The target is a thiamine phosphate synthase/TenI domain-containing protein from Methanomassiliicoccales.

Target sequence: MLIVSVTDRKHCVRPLAEQIELICRGGADAVVLRERDLGRAEYMELAHRTMDICRSFGTEFIAHGGADRAEELGADGAWMTFAELEEKGRPAHMKAVVSVHSLLEAADACRLGADMLVFGNVCETSCKPGKPAAGFGALREVCASSSVPVLAIGGMDAPAARLAAEAGAAGVCLMSGLMSADDPETIVAGIRASSGRR

Starting nanobody, numbered sequentially along the chain: QVQLVESGGGLVQAGGSLRLSCAASGLTNGFNIMGWFRQAPGKEREFVAAIRSDGSTDYADSVKGRFTISRDNSKNTQYLQMNSLKPEDTAVYYCAAARFFGGVEESDFRYWGQGTQVTVSS

The two are predicted to dock like this:
Amino acid sequence: MLIVSVTDRKHCVRPLAEQIELICRGGADAVVLRERDLGRAEYMELAHRTMDICRSFGTEFIAHGGADRAEELGADGAWMTFAELEEKGRPAHMKAVVSVHSLLEAADACRLGADMLVFGNVCETSCKPGKPAAGFGALREVCASSSVPVLAIGGMDAPAARLAAEAGAAGVCLMSGLMSADDPETIVAGIRASSGRR
Amino acid sequence: QVQLVESGGGLVQAGGSLRLSCAASGLTNGFNIMGWFRQAPGKEREFVAAIRSDGSTDYADSVKGRFTISRDNSKNTQYLQMNSLKPEDTAVYYCAAARFFGGVEESDFRYWGQGTQVTVSS
């Protein structure tokens, strides 16, 4: 099972670089640098530091905010919204990790050449209060029809990751569950052990 | 720091069999996909076989039914059983791996071994 950390430095319990290092040490497969309030120069600087940490552990680095930024950084992949994929198409030289929120979006993202899907929110999460959870039934439908691997996002922890794997998800994304954790290394290792894969 | 080391190559008569192994070291976690590529003299490197962490596999058409890939996730090791070998299978065989994306194009693999020679004589 793939374990992906999505950053949120403003809700991180320690300096972001230190938190990322612990997450990588726990065995995270990828880090997504999602810091939407940063200007271009600040994002690029933080991205290079994050990439150095990821590189030292062999963790993949995925840039948030579109394919152009990811290509400029030399990232391992670009996190794109479905709207961005629809408008701009699949980047020619970059892997596309596409966030989708419905079976229809998932099907269209596959047709448009997404390399991986992120489906959510599967469970209720404090990061997005008031948004209804899609549930594991919807996740199962998306996984069953998808031509590419599907990651589950929204309210992911060790029990939810096990249920996501049973639904056919290739992995999970955690944001607040790792950013706000005092011991994110153990959380990552625990999710991997409980899923029985990798 | 991550290293892939191939073994099991050698000289074999046409119709014979070989088993290649690839062991990974320097890694704290596993790979999403492991596979084999091969390069004959004067030719481009081509895909042979791959296996993902969920056990799903891909094979080049030229080896389907003759080659079988398997993996032992607990040892970060993969194996290629090559049966009914033909002179056209003569090549350097490279172990390859990737941690996150599971595509089978050459550019999808970040980690590579140094290669092991397989020679099939007629």
């Amino acid at each position: 099972m793939l374990i992906v950390s999505v950053t949120d430095r403003k809700h991180c319990v320690r300096p972001l670089a230190e938190q990322i290092e612990l997450i990588c040490r726990g065995g995270a497969d990828a880090v997504v640098l999602r810091e939407r309030d940063l200007g271009r120069a600040e994002y690029m600087e933080l991205a290079h530091r994050t990439m150095d940490i990821c590189r030292s552990f062999g963790t993949e680095f995925i840039a948030h905010g579109g394919a152009d930024r990811a290509e400029e950084l030399g990232a391992d992949g670009a996190w794109m919204t479905f709207a961005e994929l629809e408008e701009k198409g699949r980047p020619a030289h970059m892997k596309a990790v596409v966030s989708v929120h419905s079976l229809l979006e998932a099907a269209d993202a596959c047709r448009l050449g997404a390399d991986m899907l992120v489906f959510g929110n599967v469970c209720e999460t404090s990061c997005k209060p008031g948004k209804p959870a899609a549930g594991f039934g919807a996740l199962r439908e998306v996984c069953a029809s998808s031509s590419v691997p599907v990651l589950a996002i929204g309210g992911m922890d060790a029990p939810a990751a096990r249920l996501a794997a049973e639904a056919g998800a290739a992995g999970v994304c955690l944001m607040s569950g790792l950013m706000s954790a005092d011991d994110p290394e153990t959380i990552v290792a625990g999710i991997r052990a409980s899923s029985g894969r990798r | 720091q991550v290293q892939l080391v191939e073994s099991g190559g050698g000289l074999v008569q046409a119709g014979g069999s070989l088993r290649l192994s690839c062991a990974a070291s320097g890694l704290t976690n596993g790979f999403n996909i492991m596979g084999w590529f091969r390069q004959a003299p004067g030719k481009e490197r081509e895909f042979v076989a791959a296996i993902r962490s969920d056990g799903s596999t891909d094979y080049a058409d030229s080896v389907k039914g003759r080659f079988t890939i398997s993996r032992d996730n607990s040892k970060n090791t993969q194996y290629l059983q090559m049966n009914s070998l033909k002179p056209e299978d003569t090549a350097v065989y490279y172990c390859a791996a990737a941690r996150f994306f599971g595509g089978v194009e050459e550019s999808d693999f970040r980690y590579w071994g140094q290669g092991t020679q397989v020679t099939v004589s007629s």

Every structure and every change in binding described here was computed; none was measured.

## Mutant 1: positions 53, 99 and 100

The edits were Ser53 to Asp in CDR2, and Arg99 to Tyr and Phe100 to Trp in CDR3. Ser53 only grazed the target's Arg198. Arg99 formed a salt bridge with the target's Asp29 and hydrogen-bonded to the backbone of Ala28, Phe57 and Gly58. Phe100 filled a greasy pocket lined by Leu2, Val4, Ala30, Ile62 and Met116, beside Asp29 and Glu60.

The result was a predicted loss, and the parent sequence stayed as it was. The model settled on no reliable complex, so there were no new contacts to read. Tyr99 could not replace the positive charge that had paired with Asp29, which may have contributed, but the three edits cannot be separated.

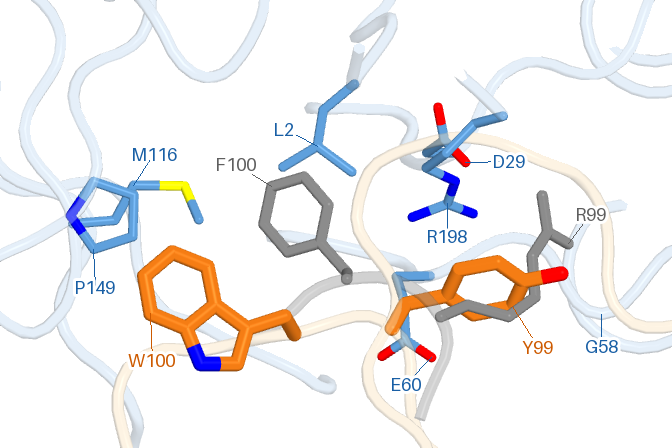
Arg99 to Tyr and Phe100 to Trp, laid onto the earlier pose near the target's Leu2, Asp29, Gly58 and Glu60, with old side chains gray, new ones orange and target residues blue. In every panel, a dashed line is a polar contact in that particular model; a bond that most other predictions lack is treated as absent in the text.

## Mutant 2: positions 29 and 100

Asn29 to Tyr in CDR1 was paired with Phe100 to Leu in CDR3. Asn29 lay against the target's Gly27 and hydrogen-bonded to its backbone. Phe100 occupied the pocket described above.

Predicted binding was improved, and both edits entered the parent sequence. Tyr29 now covered Gly27, Arg192 and Arg198 of the target. Leu100 kept Leu2, Ala30, Glu60, Ile62 and Met116 but gave up Val4 and Asp29. A likely reason is that the aromatic ring added contact with the arginines while the smaller Leu still suited the pocket, though the gain belongs to the pair.

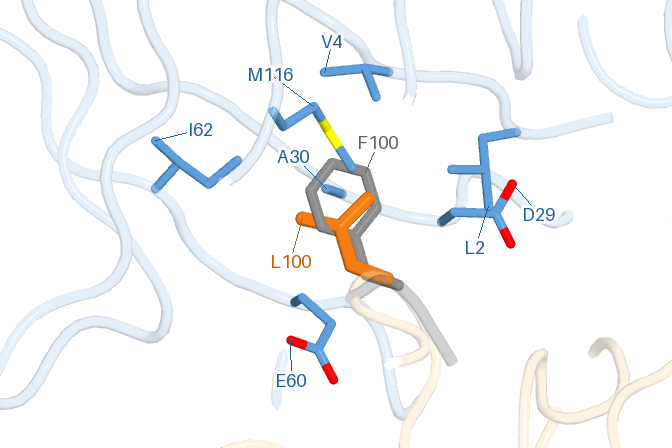
Phe100 to Leu beside the target's Leu2, Ala30, Glu60, Ile62 and Met116.

## Mutant 3: position 54

This mutant had a single edit, Asp54 to Trp in CDR2. Asp54 had made no lasting contact with the target.

The edit was computed to be strongly unfavorable and was dropped. No dependable placement of the complex emerged, so the contacts do not explain the loss. One possibility is that a large, water-avoiding side chain was poorly accommodated here.

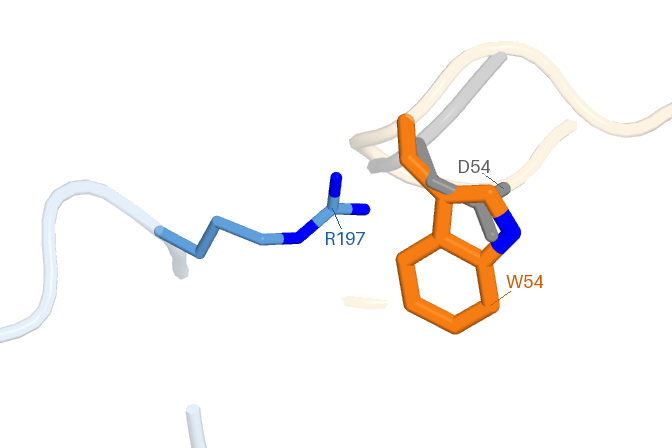
Asp54 to Trp, laid onto the earlier pose near the target's Arg197.

## Mutant 4: positions 98, 102 and 108

Three CDR3 edits came together: Ala98 to Gly, Gly102 to Leu and Asp108 to Tyr. Ala98 made only slight contact with the target's Glu60, Gly102 made none that lasted, and Asp108 formed a salt bridge with Lys95.

There was a large predicted gain, and all three edits were carried forward. Gly98 and Leu102 touched the target no more than their predecessors had. Tyr108 lay against Lys95 and Asp115 and hydrogen-bonded to Asp115. Elsewhere, the binder's Asn32 gained hydrogen bonds to Asp29 and Arg197, and the backbone of Leu100 gained one to Glu60. An uncharged Tyr probably sat more easily than Asp beside the acidic Asp115, but the credit cannot be divided among the edits.

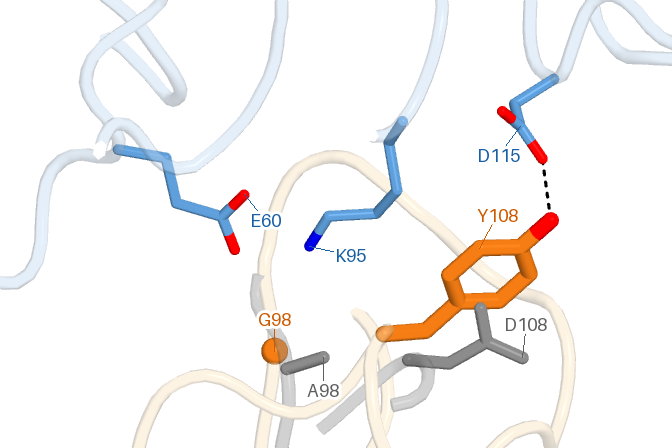
Ala98 to Gly and Asp108 to Tyr near the target's Glu60, Lys95 and Asp115.

## Mutant 5: position 29

Tyr29 to Leu tested the CDR1 position alone. In the parent sequence, Tyr29 rested on the target's Gly26, Gly27, Arg192 and Arg198.

The outcome was a large predicted loss, and Tyr29 was kept. The model gave no trustworthy pose for Leu29. Leu is greasy but has neither an aromatic ring nor a hydroxyl group, so it was probably a poorer partner for the two arginines.

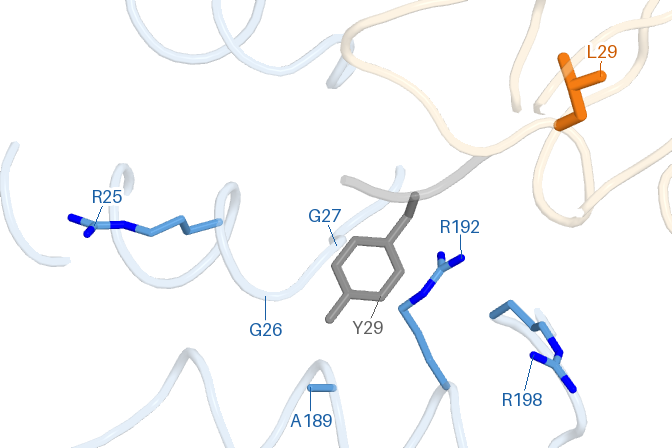
Tyr29 to Leu, laid onto the earlier pose near the target's Gly26, Gly27, Arg192 and Arg198.

## Mutant 6: position 111

The edit was Tyr111 to Asn, near the end of CDR3. Tyr111 had lain against the target's Gly58.

Predicted binding was essentially unchanged, and the parent sequence kept Tyr111. Asn111 made no lasting contact, and the binder's Tyr108 no longer packed against Asp115. The contact between Tyr111 and Gly58 therefore seems to have contributed little.

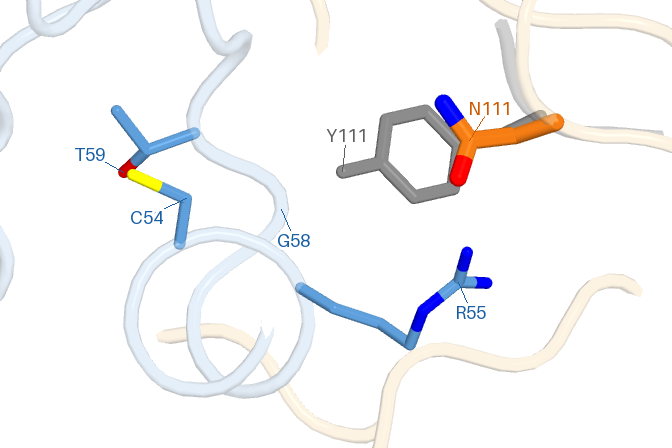
Tyr111 to Asn near the target's Arg55, Gly58 and Thr59.

## Mutant 7: positions 29 and 100

Here Tyr29 to Asp in CDR1 was combined with Leu100 to Trp in CDR3. Tyr29 covered Gly26, Gly27, Arg192 and Arg198 of the target. Leu100 sat among Ala30, Glu60, Ile62 and Met116, with its backbone hydrogen-bonded to Glu60.

Together the edits were computed to be highly unfavorable, and neither was kept. No convincing complex was predicted. The loss of Tyr29's ring and the much larger side chain at position 100 may both have hurt, but this mutant cannot tell them apart.

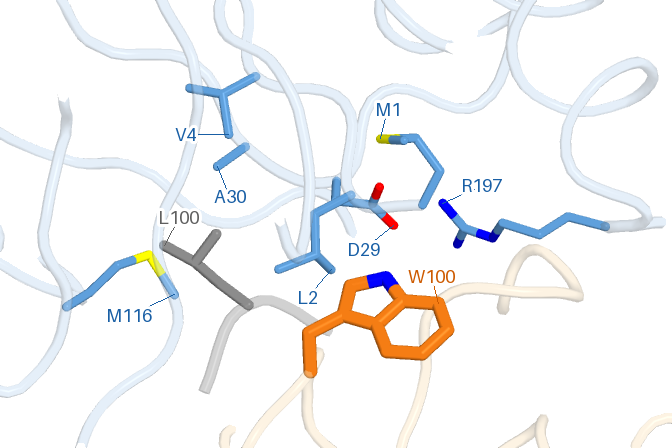
Leu100 to Trp, laid onto the earlier pose near the target's Leu2, Asp29, Ala30 and Met116.

## Mutant 8: position 111

Tyr111 was edited again, this time to Trp. It still touched only Gly58 of the target.

This brought a predicted gain, and Trp111 joined the parent sequence. The new side chain lay against both Gly58 and Glu60. Its larger aromatic surface probably accounts for the added contact.

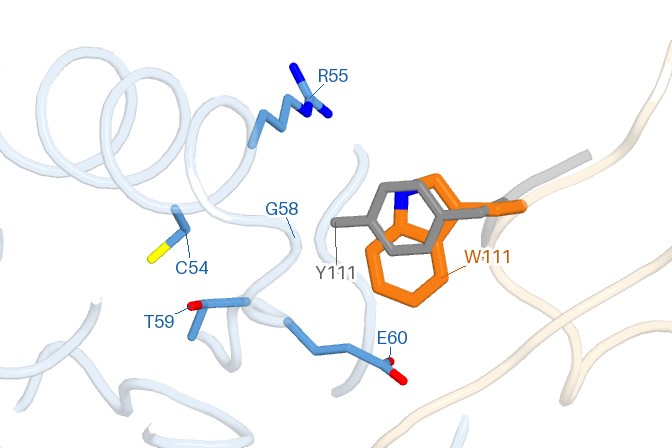
Tyr111 to Trp near the target's Arg55, Gly58 and Glu60.

## Mutant 9: positions 26, 99 and 110

The edits were Gly26 to Ser in CDR1, with Arg99 to Gln and Arg110 to Asn in CDR3. Gly26 lightly brushed the target's Ser56 and Phe57. Arg99 paired with Asp29, lay against Glu60 and hydrogen-bonded to the backbone of Gly27, Ala28 and Gly58. Arg110 formed a salt bridge with Asp76 but also sat close to Arg55, a like charge.

Predicted binding was greatly reduced, and the parent sequence was unchanged. The model offered no firm pose. Removing two positive charges that faced target acids is a plausible cause, although the individual effects remain unknown.

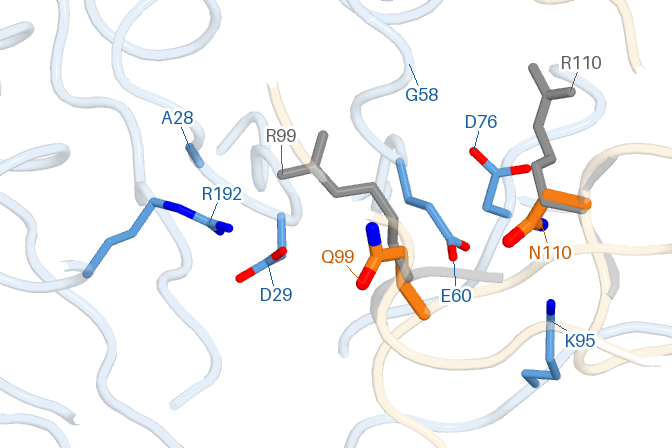
Arg99 to Gln and Arg110 to Asn, laid onto the earlier pose near the target's Asp29, Glu60 and Asp76.

## Mutant 10: position 32

Asn32 to Arg changed a CDR1 residue that hydrogen-bonded to the target's Asp29.

A large predicted loss followed, and Asn32 stayed. Arg32 packed against Leu2 instead, without the bond to Asp29. Losing that polar contact, and placing a positive charge near the target's own arginines, may explain the result.

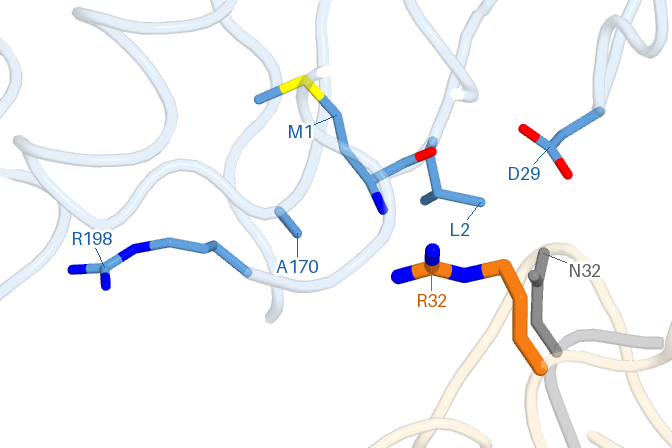
Asn32 to Arg near the target's Leu2, Asp29 and Arg198.

## Mutant 11: position 110

Arg110 to Ser was made alone in CDR3. Arg110 paired with the target's Asp76 while lying close to the like-charged Arg55.

Predicted binding was improved, and Ser110 was carried forward. Ser110 hydrogen-bonded to Asp76, and its backbone did the same with Arg55. The binder's Arg99 lost its salt bridge with Asp29 and its bonds to the backbone of Gly27 and Ala28, but gained packing on Gly58. Relief from the repulsion by Arg55 probably outweighed these losses.

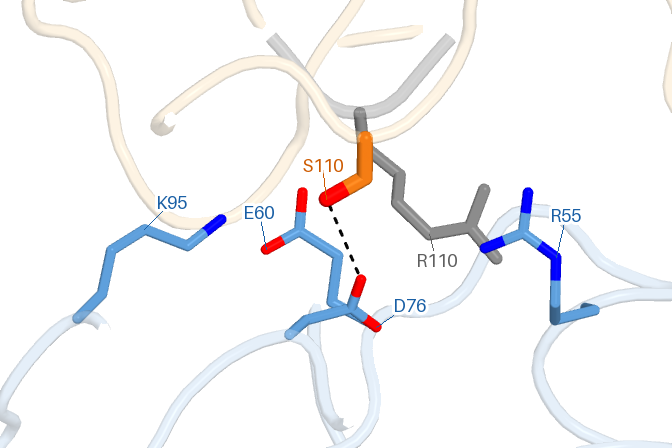
Arg110 to Ser near the target's Arg55, Glu60 and Asp76.

## Mutant 12: positions 100 and 101

Two neighboring CDR3 residues were edited, Leu100 to Tyr and Phe101 to Trp. Leu100 packed on Ala30, Ile62 and Met116 of the target, with its backbone bonded to Glu60. Phe101 lay against Lys95, Val97, Asp115 and Met116.

The pair was computed to be very unfavorable, and the parent sequence kept Leu100 and Phe101. Tyr100 reached Leu2, Glu60, Lys95 and Met116, but Trp101 had no lasting contact, and Asn32 lost its bonds to Asp29 and Arg197. The larger side chains probably disturbed a close fit, though the share of each is unknown.

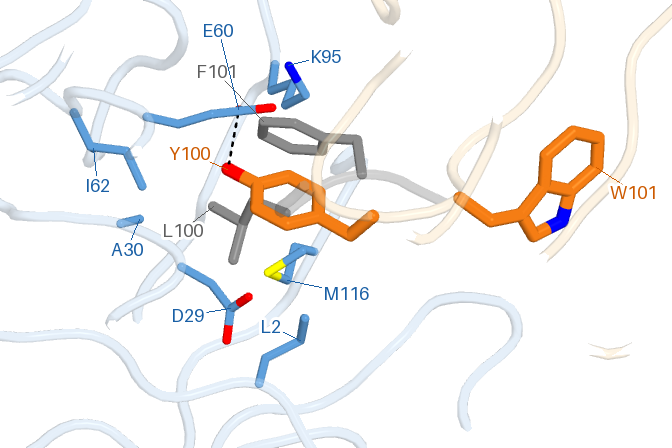
Leu100 to Tyr and Phe101 to Trp near the target's Leu2, Glu60, Lys95 and Met116.

## Mutant 13: position 32

Asn32 was now edited to Trp. In the parent sequence it hydrogen-bonded to the target's Asp29 and Arg197.

This was a predicted loss, so Asn32 remained. Trp32 kept a hydrogen bond to Asp29 and packed on Leu2, Asp29, Arg197 and Arg198, while Tyr29 lost its contact with Arg198. With more contacts gained than lost, the contacts do not account for the result.

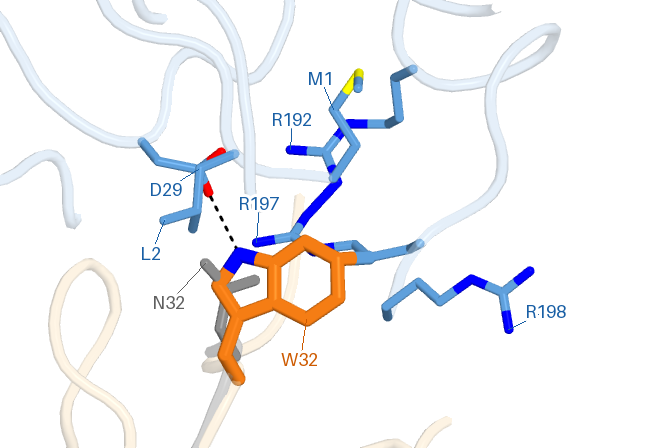
Asn32 to Trp near the target's Leu2, Asp29, Arg197 and Arg198.

## Mutant 14: position 31

Phe31 to Leu altered a CDR1 side chain that made only marginal contact with the target's Gly58.

Predicted binding was reduced, and Phe31 was retained. Leu31 made no lasting contact, yet Arg99 regained its salt bridge with Asp29 and its bonds to the backbone of Gly27 and Ala28. The contacts leave this loss unexplained.

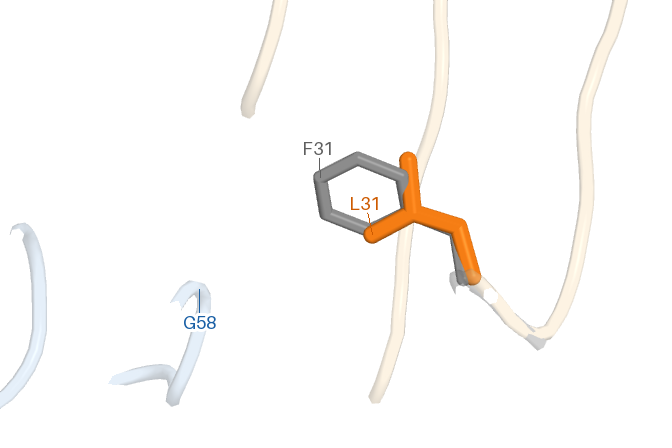
Phe31 to Leu near the target's Gly58.

## Mutant 15: position 31

The same residue was edited to a charged one, Phe31 to Arg. Phe31 still sat at the edge of Gly58.

The predicted loss was large, and the edit was discarded. Arg31 packed on the target's Leu2, while Tyr29 lost Gly26, Arg192 and Arg198. The disruption of Tyr29's packing is the likeliest reason.

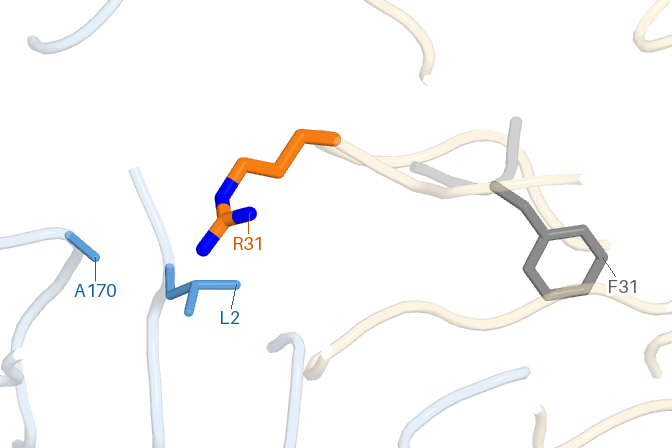
Phe31 to Arg, with the old binder laid onto the new pose, near the target's Leu2 and Ala170.

## Mutant 16: positions 29, 101 and 108

Tyr29 to Thr in CDR1 accompanied Phe101 to Pro and Tyr108 to Arg in CDR3. Tyr29 covered Gly26, Gly27, Arg192 and Arg198 of the target. Phe101 packed on Lys95, Val97, Asp115 and Met116, and Tyr108 on Lys95 and Asp115, with a hydrogen bond to the latter.

Predicted binding fell sharply, and none of the edits was kept. Thr29 only skimmed Gly27 and Arg192, Pro101 shifted to Leu2, and Arg108 paired with Asp115 but came close to the like-charged Arg90. The loss of aromatic surface at three positions is a reasonable explanation for the combined effect.

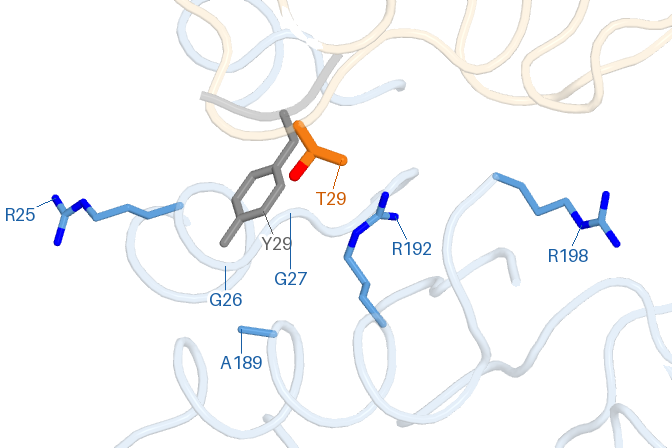
Tyr29 to Thr near the target's Gly26, Gly27, Arg192 and Arg198.

## Mutant 17: position 98

Gly98 to Glu placed an acid in CDR3 where Gly had made only faint contact with the target's Glu60.

The edit was computed to be highly unfavorable, and Gly98 stayed. Glu98 formed a salt bridge with Lys95 but sat close to Glu60, and the backbone bond from Leu100 to Glu60 disappeared. Repulsion between the two acids probably outweighed the new salt bridge.

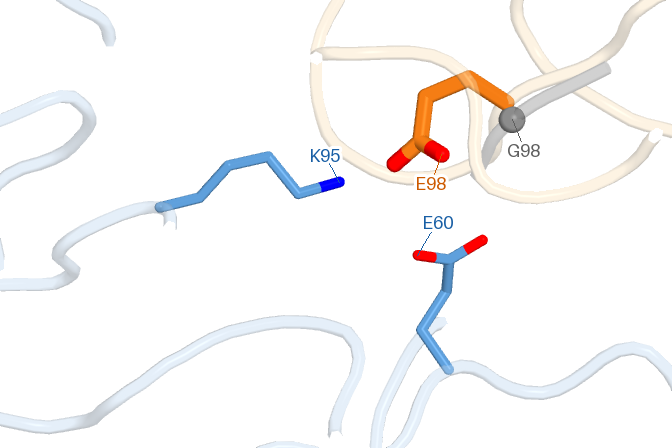
Gly98 to Glu near the target's Glu60 and Lys95.

## Mutant 18: position 111

The edit was Trp111 to Leu in CDR3. Trp111 packed on Arg55, Gly58 and Glu60 of the target.

The change gave a predicted loss, and Trp111 was kept. Leu111 made no lasting contact, and Ser110 exchanged its bond to Asp76 for one to Glu60. Leu was probably too small to cover the surface that Trp had covered.

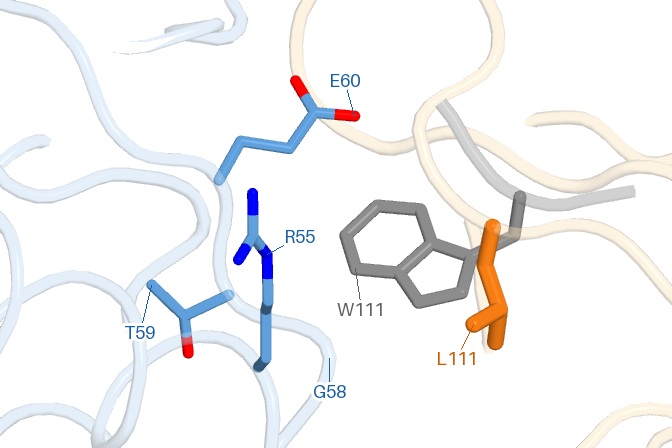
Trp111 to Leu near the target's Arg55, Gly58 and Glu60.

## Final sequence

The best design was the parent sequence left after mutant 18, with Tyr29, Gly98, Leu100, Leu102, Tyr108, Ser110 and Trp111. Its predicted gain over the starting nanobody was large.

Final nanobody: QVQLVESGGGLVQAGGSLRLSCAASGLTYGFNIMGWFRQAPGKEREFVAAIRSDGSTDYADSVKGRFTISRDNSKNTQYLQMNSLKPEDTAVYYCAAGRLFLGVEESYFSWWGQGTQVTVSS

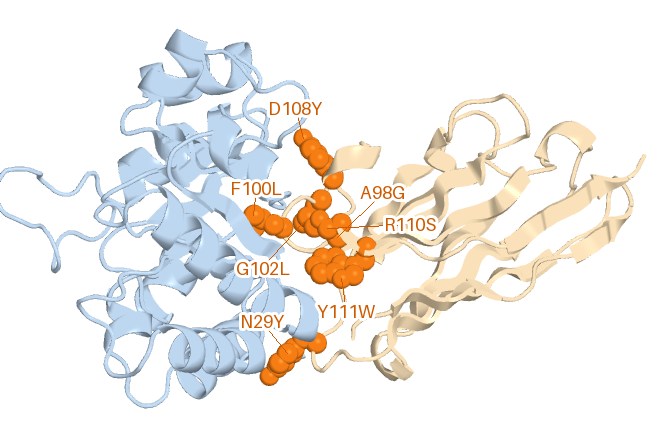
The whole final complex, with the target pale blue, the binder pale orange and the side chains that differ from the start shown as orange spheres.

## What this target wants from a binder

The predictions favor a CDR3 that fills the target's greasy pocket and a CDR1 that covers its arginine-rich edge. At position 29, Tyr suited Gly26, Gly27, Arg192 and Arg198; Leu alone was much worse, and Asp and Thr appeared only in losing combinations. Position 32 favored a small polar Asn near Asp29 and Arg197, over both Arg and Trp. Phe31 was also best left alone, although its few contacts do not show why.

In CDR3, Leu100 sat among Ala30, Ile62 and Met116, and Phe101 lay beside Val97 and Met116. Larger residues at 100 and changes at 101 lost only alongside other edits, so those preferences are less certain. The same caution applies to Arg99, which faced Asp29 and Glu60, and to Tyr108, which met Lys95 and Asp115. The evidence is cleaner for Ser110 over Arg near Arg55, and for a broad aromatic Trp111 over Tyr or Leu across Gly58 and Glu60.

The predictions advise against an acid at position 98, close to Glu60, and against added positive charge at 31 or 32, near the target's arginines. They also disfavor a bulky Trp at position 54. New contacts alone were a poor guide: several mutants gained some and were still predicted to bind less well.